Researcher: The target is the HTH-type transcriptional repressor YtrA from Bacillota: MEKINFDPKFPIYLQVMEAIRKDILAGRLKPGDKVPSVRELASQLGVNPNTIQKALSELEREGLLESARTSGRFVKENSEATRQALESACHQLSERYVQDMLDLGLKLEDISAYLLAYLKTRS

The starting nanobody is: EVQLVESGGGLVQPGRSLTLSCAASGFAVRYFTTGWYRQAPGKQRELVAAIISTTTYYADSVKGRFTISRDNAKNSIYLQMNSLRPEDTALYYCAAINIYVDFAGYWGQGTQVTVSS

Where does it sit?

Modeller: It covers a mostly helical site comprising target Asp7 to Leu25, Lys54 to Glu62, and Ala85 to Gln99. Numbering is sequential along each chain, not by an antibody scheme. All structures and outcomes here are computed rather than measured.

Researcher: What do p.Thr55Asn and p.Phe103Tyr do to the binder?

Modeller: In CDR2, Thr55 hydrogen-bonds to target Arg61 and Glu62; in CDR3, Phe103 touches target Phe10. The variant ranks lower than the start. It has no reliable pose, so contacts cannot explain why.

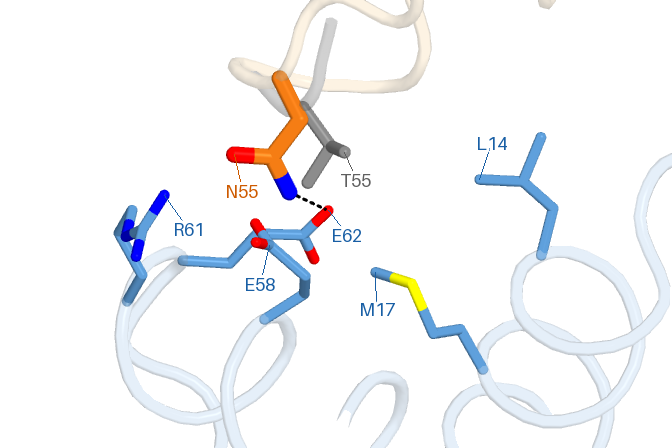
The p.Thr55Asn substitution, old side chain gray and new orange, with target Glu58, Arg61 and Glu62 in blue. The close-ups each come from a single predicted structure, whose polar contacts are dashed; some don't hold up in repeat predictions, and the text doesn't count them.

Researcher: And p.Ser53Gly with p.Ile97Pro?

Modeller: Ser53 in CDR2 grazes target Arg21 and Glu62, while Ile97 in CDR3 meets target Phe10. Predicted binding is worse, and the pose is uncertain. Glycine loosens a backbone and proline constrains it, so either might reshape a loop.

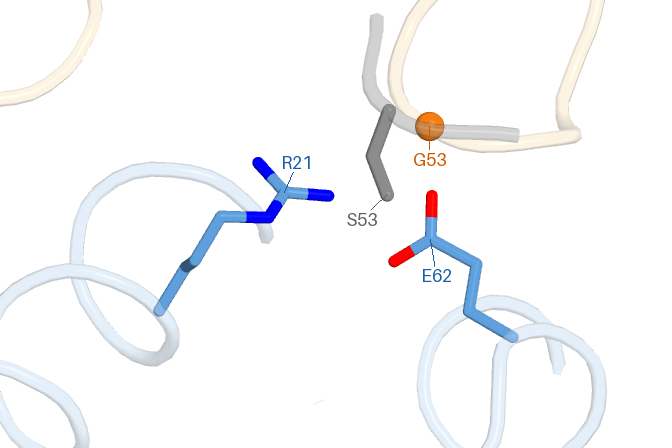
The p.Ser53Gly substitution beside target Arg21 and Glu62.

Researcher: What about p.Ile52Trp with p.Tyr100Arg?

Modeller: Ile52 in CDR2 rests on target Leu14, and Tyr100 in CDR3 lies against target Lys22, Ala89, Gln92 and Leu93. This pair ranks lower, without a dependable pose. Tryptophan may be too bulky, or arginine unwelcome near the target's lysine.

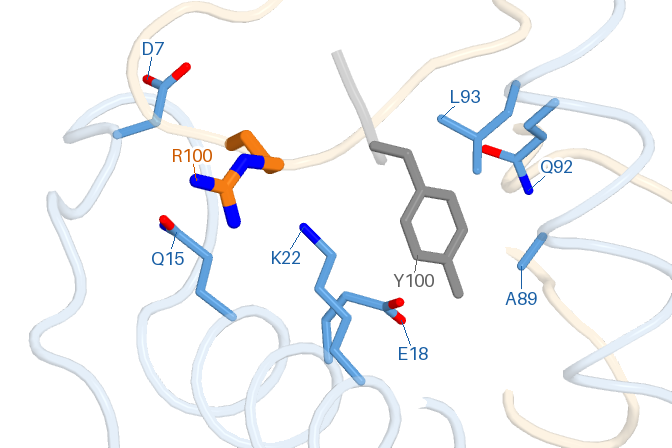
The p.Tyr100Arg substitution, overlaid on the earlier pose, with target Lys22, Ala89, Gln92 and Leu93.

Researcher: How about p.Ile52Leu with p.Ile99Val?

Modeller: Ile52 touches target Leu14; Ile99 in CDR3 touches target Glu18 and bonds through its backbone to target Gln92. The variant is predicted to bind more tightly and becomes the working design. Those contacts persist, while binder Thr33 reaches target Phe10 and the binder's Tyr100 backbone bonds to target Lys22. Subtle shape changes may help the loops settle.

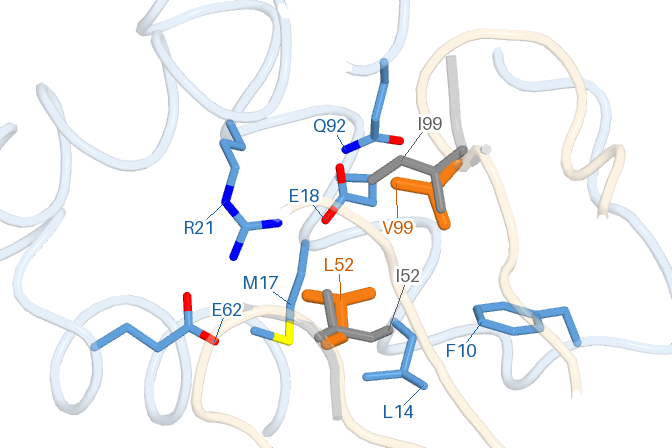
The p.Ile52Leu and p.Ile99Val substitutions with target Leu14, Glu18 and Gln92.

Researcher: From there, what do p.Thr54Val and p.Val101Leu do?

Modeller: The Thr54 backbone in CDR2 bonds to target Arg61, and Val101 in CDR3 contacts target Arg96. The variant ranks below the working design. Leu101 keeps its contact and Val54 meets target Glu62, but binder positions 54 and 55 stop bonding to Arg61. Binder Asp102 also loses its salt bridge to Arg96. These polar losses may be the cost.

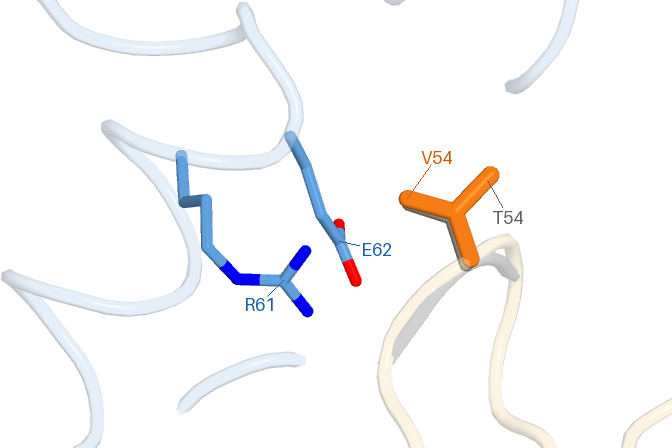
The p.Thr54Val substitution near target Arg61 and Glu62.

Researcher: And p.Phe32Tyr alone?

Modeller: Phe32 in CDR1 lies against target Gln92 and Glu95. With tyrosine, the nanobody is predicted to bind more weakly. The ring trades target Glu95 for His91, and binder Asp102 loses its salt bridge, suggesting that the hydroxyl shifts the fit along this helix.

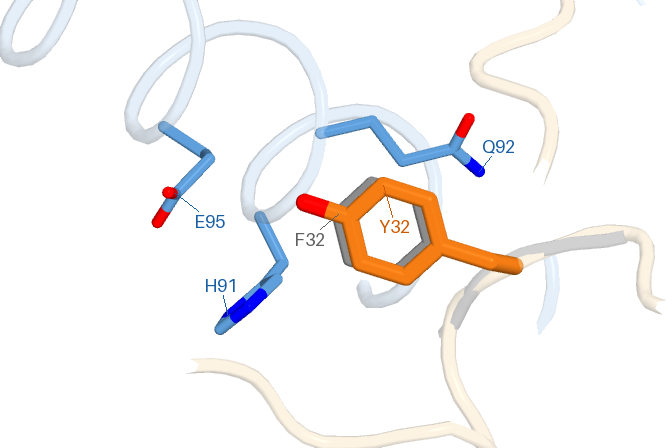
The p.Phe32Tyr substitution with target His91, Gln92 and Glu95.

Researcher: What happens with p.Tyr31His and p.Val99Lys?

Modeller: Tyr31 in CDR1 hydrogen-bonds to target Glu87 and touches target Ser88 and His91; Val99 contacts target Glu18. The pair ranks lower. His31 bonds to Ser88 instead of Glu87, and Lys99 finds no lasting partner. Either loss could matter.

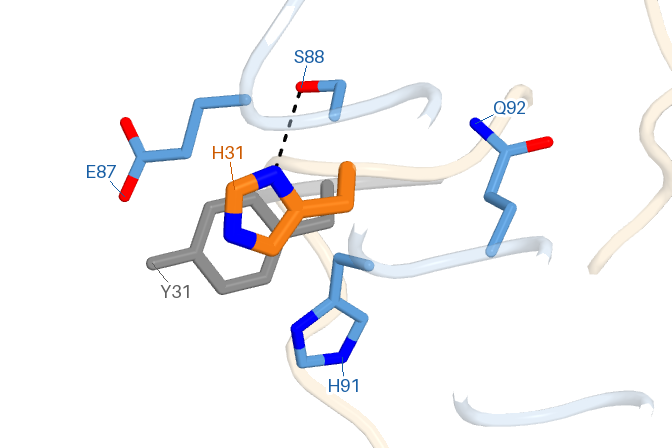
The p.Tyr31His substitution among target Glu87, Ser88, His91 and Gln92.

Researcher: And p.Phe32Ser with p.Tyr100Leu?

Modeller: Both original rings contact target Gln92 and its surroundings. Predicted binding is far worse, and no trustworthy pose emerges. Smaller side chains probably cannot replace their broad packing surfaces.

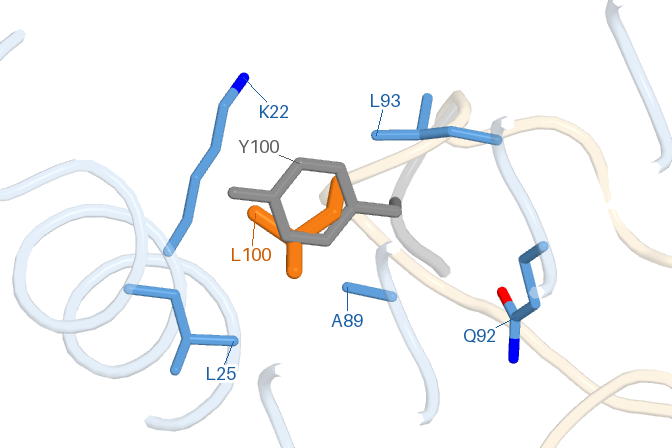
The p.Tyr100Leu substitution with target Lys22, Ala89, Gln92 and Leu93.

Researcher: What does p.Phe103Ser do?

Modeller: In the working design, Phe103 touches target Phe10 and Gln15. Serine ranks lower. It makes no stable target contact, and binder Thr33 also leaves Phe10. Serine is probably too short to reach this patch.

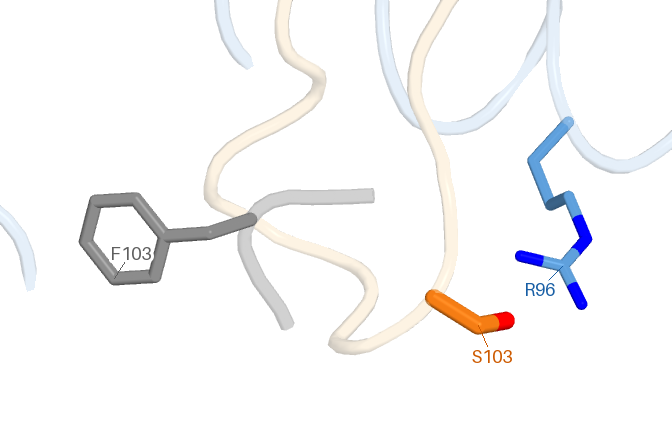
The p.Phe103Ser substitution, with the old binder overlaid on the new pose and target Arg96 shown.

Researcher: How do p.Asn98Asp and p.Asp102Asn fare?

Modeller: In CDR3, Asn98 bonds to the backbone of target Gln92, and Asp102 pairs with target Arg96. This variant ranks far lower and cannot be placed reliably. Moving the negative charge may sacrifice both interactions, since aspartate lacks asparagine's hydrogen-bond donor.

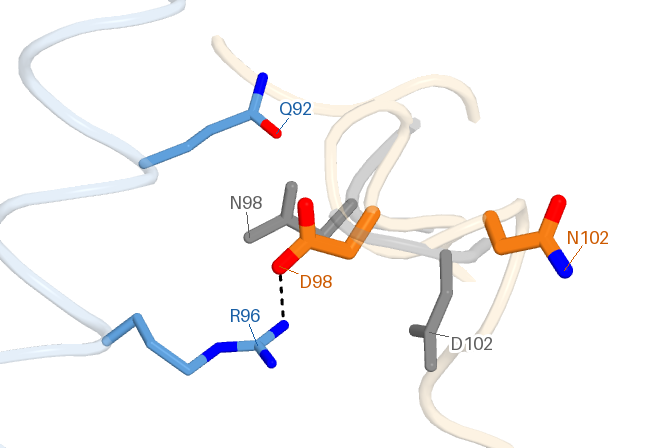
The p.Asn98Asp and p.Asp102Asn substitutions beside target Gln92 and Arg96.

Researcher: And p.Asn98Pro with p.Asp102Asn?

Modeller: The starting contacts are again with target Gln92 and Arg96. The variant is predicted to bind worse than the working design. Pro98 touches Gln92 without the hydrogen bond, and Asn102 holds Arg96 by a backbone bond, plausibly a poor replacement for a salt bridge.

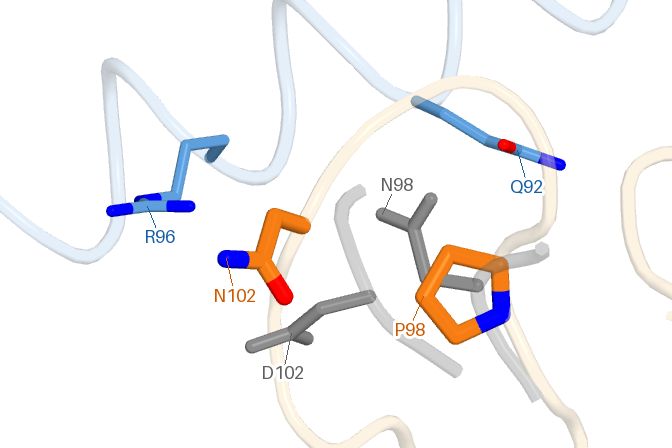
The p.Asn98Pro and p.Asp102Asn substitutions beside target Gln92 and Arg96.

Researcher: What about p.Leu52Asn with p.Asn98Lys?

Modeller: Leu52 rests on target Leu14, and Asn98 bonds to target Gln92. Predicted binding weakens. Asn52 only brushes target Arg21 and Glu62, while Lys98 touches Gln92 without bonding. Packing gained elsewhere apparently does not compensate.

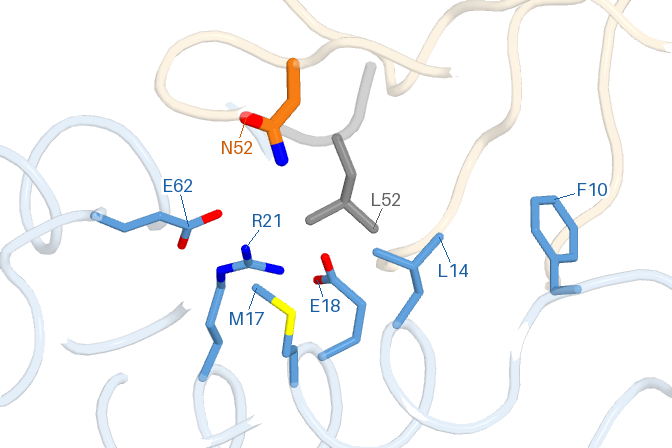
The p.Leu52Asn substitution near target Leu14, Arg21 and Glu62.

Researcher: And p.Arg30Lys with p.Tyr31Thr, in CDR1?

Modeller: Both original residues hold target Glu87, Arg30 by a salt bridge and Tyr31 by a hydrogen bond. The variant ranks lower. Lys30 has no persistent contact, and Thr31 still touches target His91 but not Glu87. Releasing that glutamate is a likely cause.

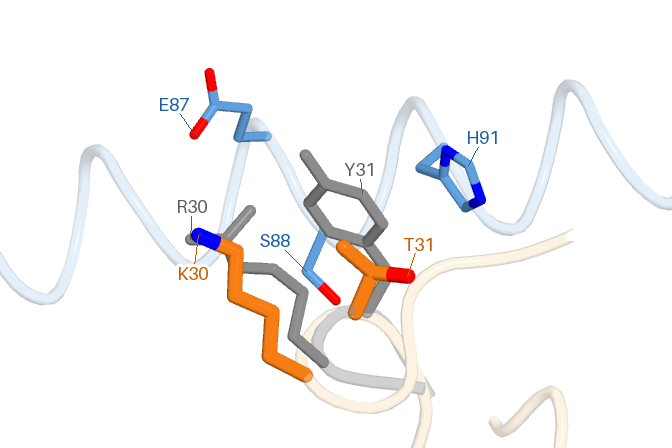
The p.Arg30Lys and p.Tyr31Thr substitutions with target Glu87, Ser88 and His91.

Researcher: What does p.Tyr100Lys do alone?

Modeller: Tyr100 spans target Lys22, Ala89, Gln92 and Leu93. With lysine, predicted binding is far weaker and the pose is unresolved. This isolates the tyrosine's importance, perhaps as a broad ring bridging two helices.

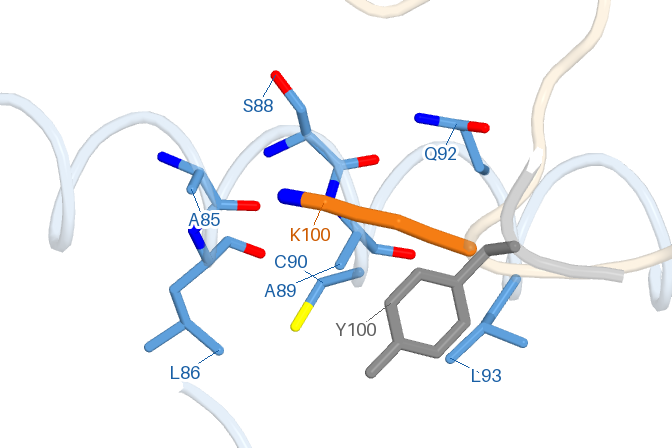
The p.Tyr100Lys substitution, overlaid on the earlier pose, with target Ala89, Gln92 and Leu93.

Researcher: How about p.Leu52Glu with p.Asn98Phe?

Modeller: Leu52 contacts target Leu14, and Asn98 bonds to the target's Gln92 backbone. The pair ranks higher, giving a new working design. Glu52 forms a salt bridge with target Arg21, despite the like charge of target Glu18 nearby. Phe98 spreads across target Gln92, Glu95 and Arg96, whose long side chains offer carbon surface to a ring. Either substitution, or both, could supply the gain.

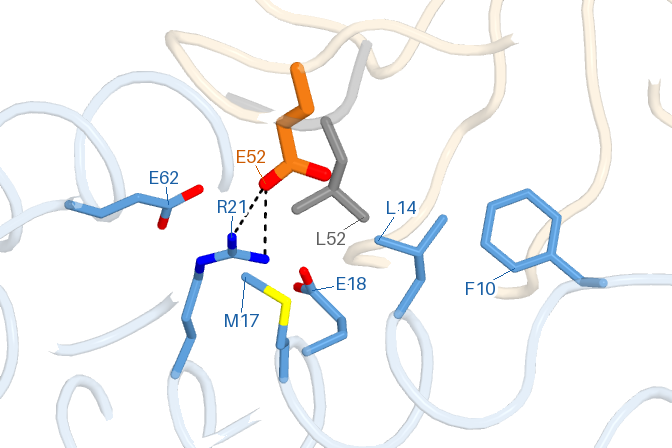
The p.Leu52Glu substitution with target Leu14, Glu18 and Arg21.

Researcher: And p.Phe103Arg on that design?

Modeller: Phe103 lies against target Phe10 and Gln15. The arginine variant is predicted to bind better and becomes the working design. Arg103 keeps both contacts and adds a salt bridge to target Glu18. Its charge may also ease the repulsion between that glutamate and binder Glu52, which now nestles against target Leu14, Glu18 and Arg21.

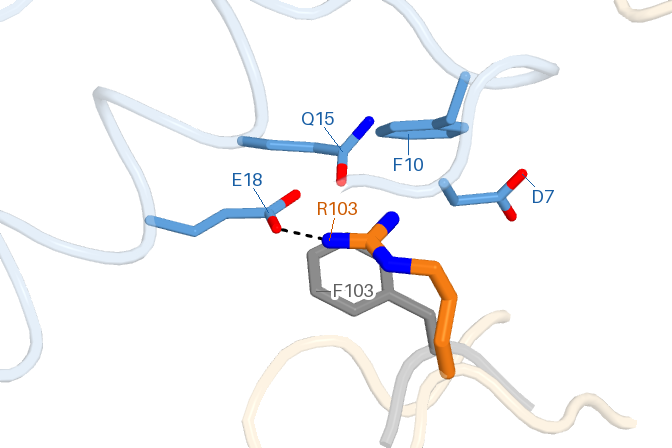
The p.Phe103Arg substitution with target Phe10, Gln15 and Glu18.

Researcher: What happens with p.Phe98Gln?

Modeller: Phe98 covers target Gln92, Glu95 and Arg96. Glutamine ranks lower. It only skims Gln92 and Arg96, and binder Phe32 loses target Glu95, which suggests that the ring's packing contributes in its own right.

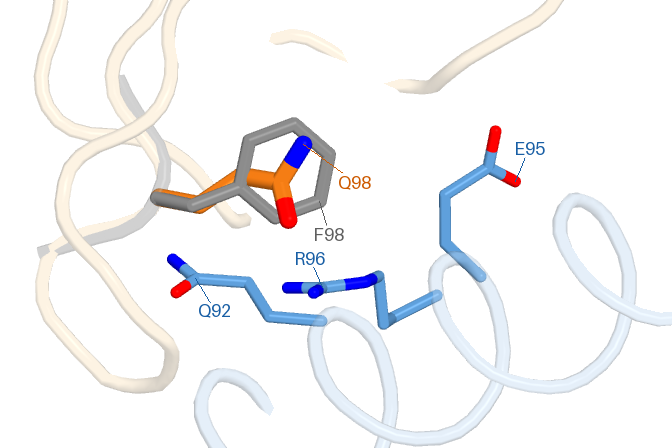
The p.Phe98Gln substitution beside target Gln92, Glu95 and Arg96.

Researcher: And p.Tyr100Met with p.Val101Tyr?

Modeller: Tyr100 now touches target Arg21, Lys22, Ser88, Ala89 and Gln92; Val101 meets target Gln92, Leu93 and Arg96. The variant ranks far lower. Met100 misses target Arg21 and Ser88, Tyr101 leaves target Gln92, and binder Asp102 loses its salt bridge. Shifting the bulk along the loop may spoil its fit.

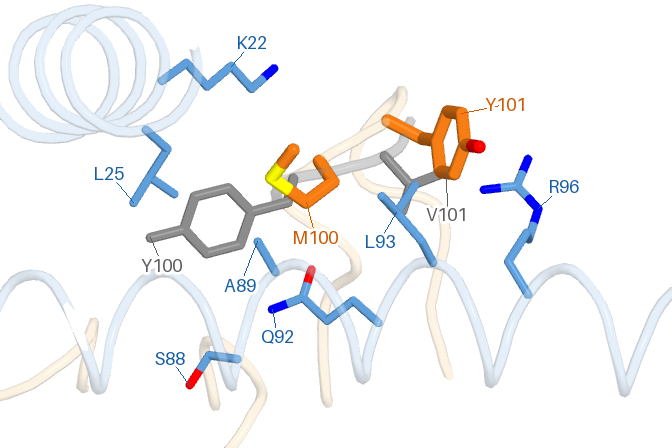
The p.Tyr100Met and p.Val101Tyr substitutions with target Lys22, Ser88, Gln92, Leu93 and Arg96.

Researcher: Which design ranks highest overall?

Modeller: The one carrying p.Ile52Glu, p.Asn98Phe, p.Ile99Val and p.Phe103Arg. It ranks far above the start, with a confidently predicted interface: EVQLVESGGGLVQPGRSLTLSCAASGFAVRYFTTGWYRQAPGKQRELVAAIESTTTYYADSVKGRFTISRDNAKNSIYLQMNSLRPEDTALYYCAAIFVYVDRAGYWGQGTQVTVSS

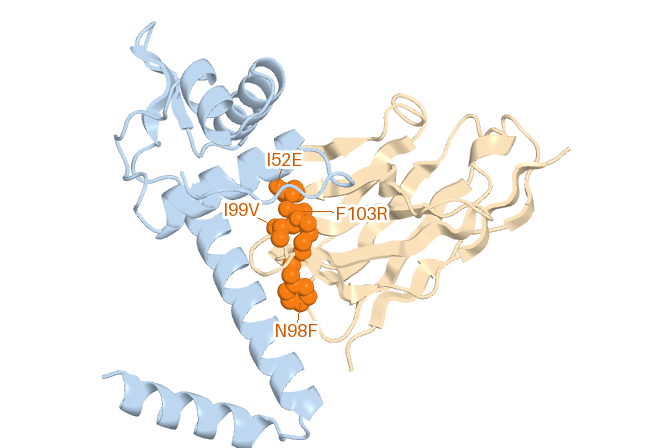
The final complex, target pale blue and binder pale orange, with side chains that differ from the start as orange spheres.

Researcher: So what does this target want from a binder?

Modeller: The predictions favor aromatic packing along the target helix around Gln92, from binder Tyr31, Phe32, Phe98 and especially Tyr100, with compact valines at 99 and 101. They also favor complementary charges: binder Arg30 with target Glu87, binder Glu52 with target Arg21, binder Asp102 with target Arg96, and binder Arg103 with target Glu18. That last side chain is also long enough to reach target Phe10. Binder Thr54 and Thr55 supply hydrogen bonds around target Arg61.

Single substitutions argue against lysine at binder position 100, tyrosine at 32, glutamine at 98 and serine at 103. Less directly, paired ones argue against prolines at 97 or 98, neutralizing Asp102, and giving up the bonds to target Arg61 or Glu87.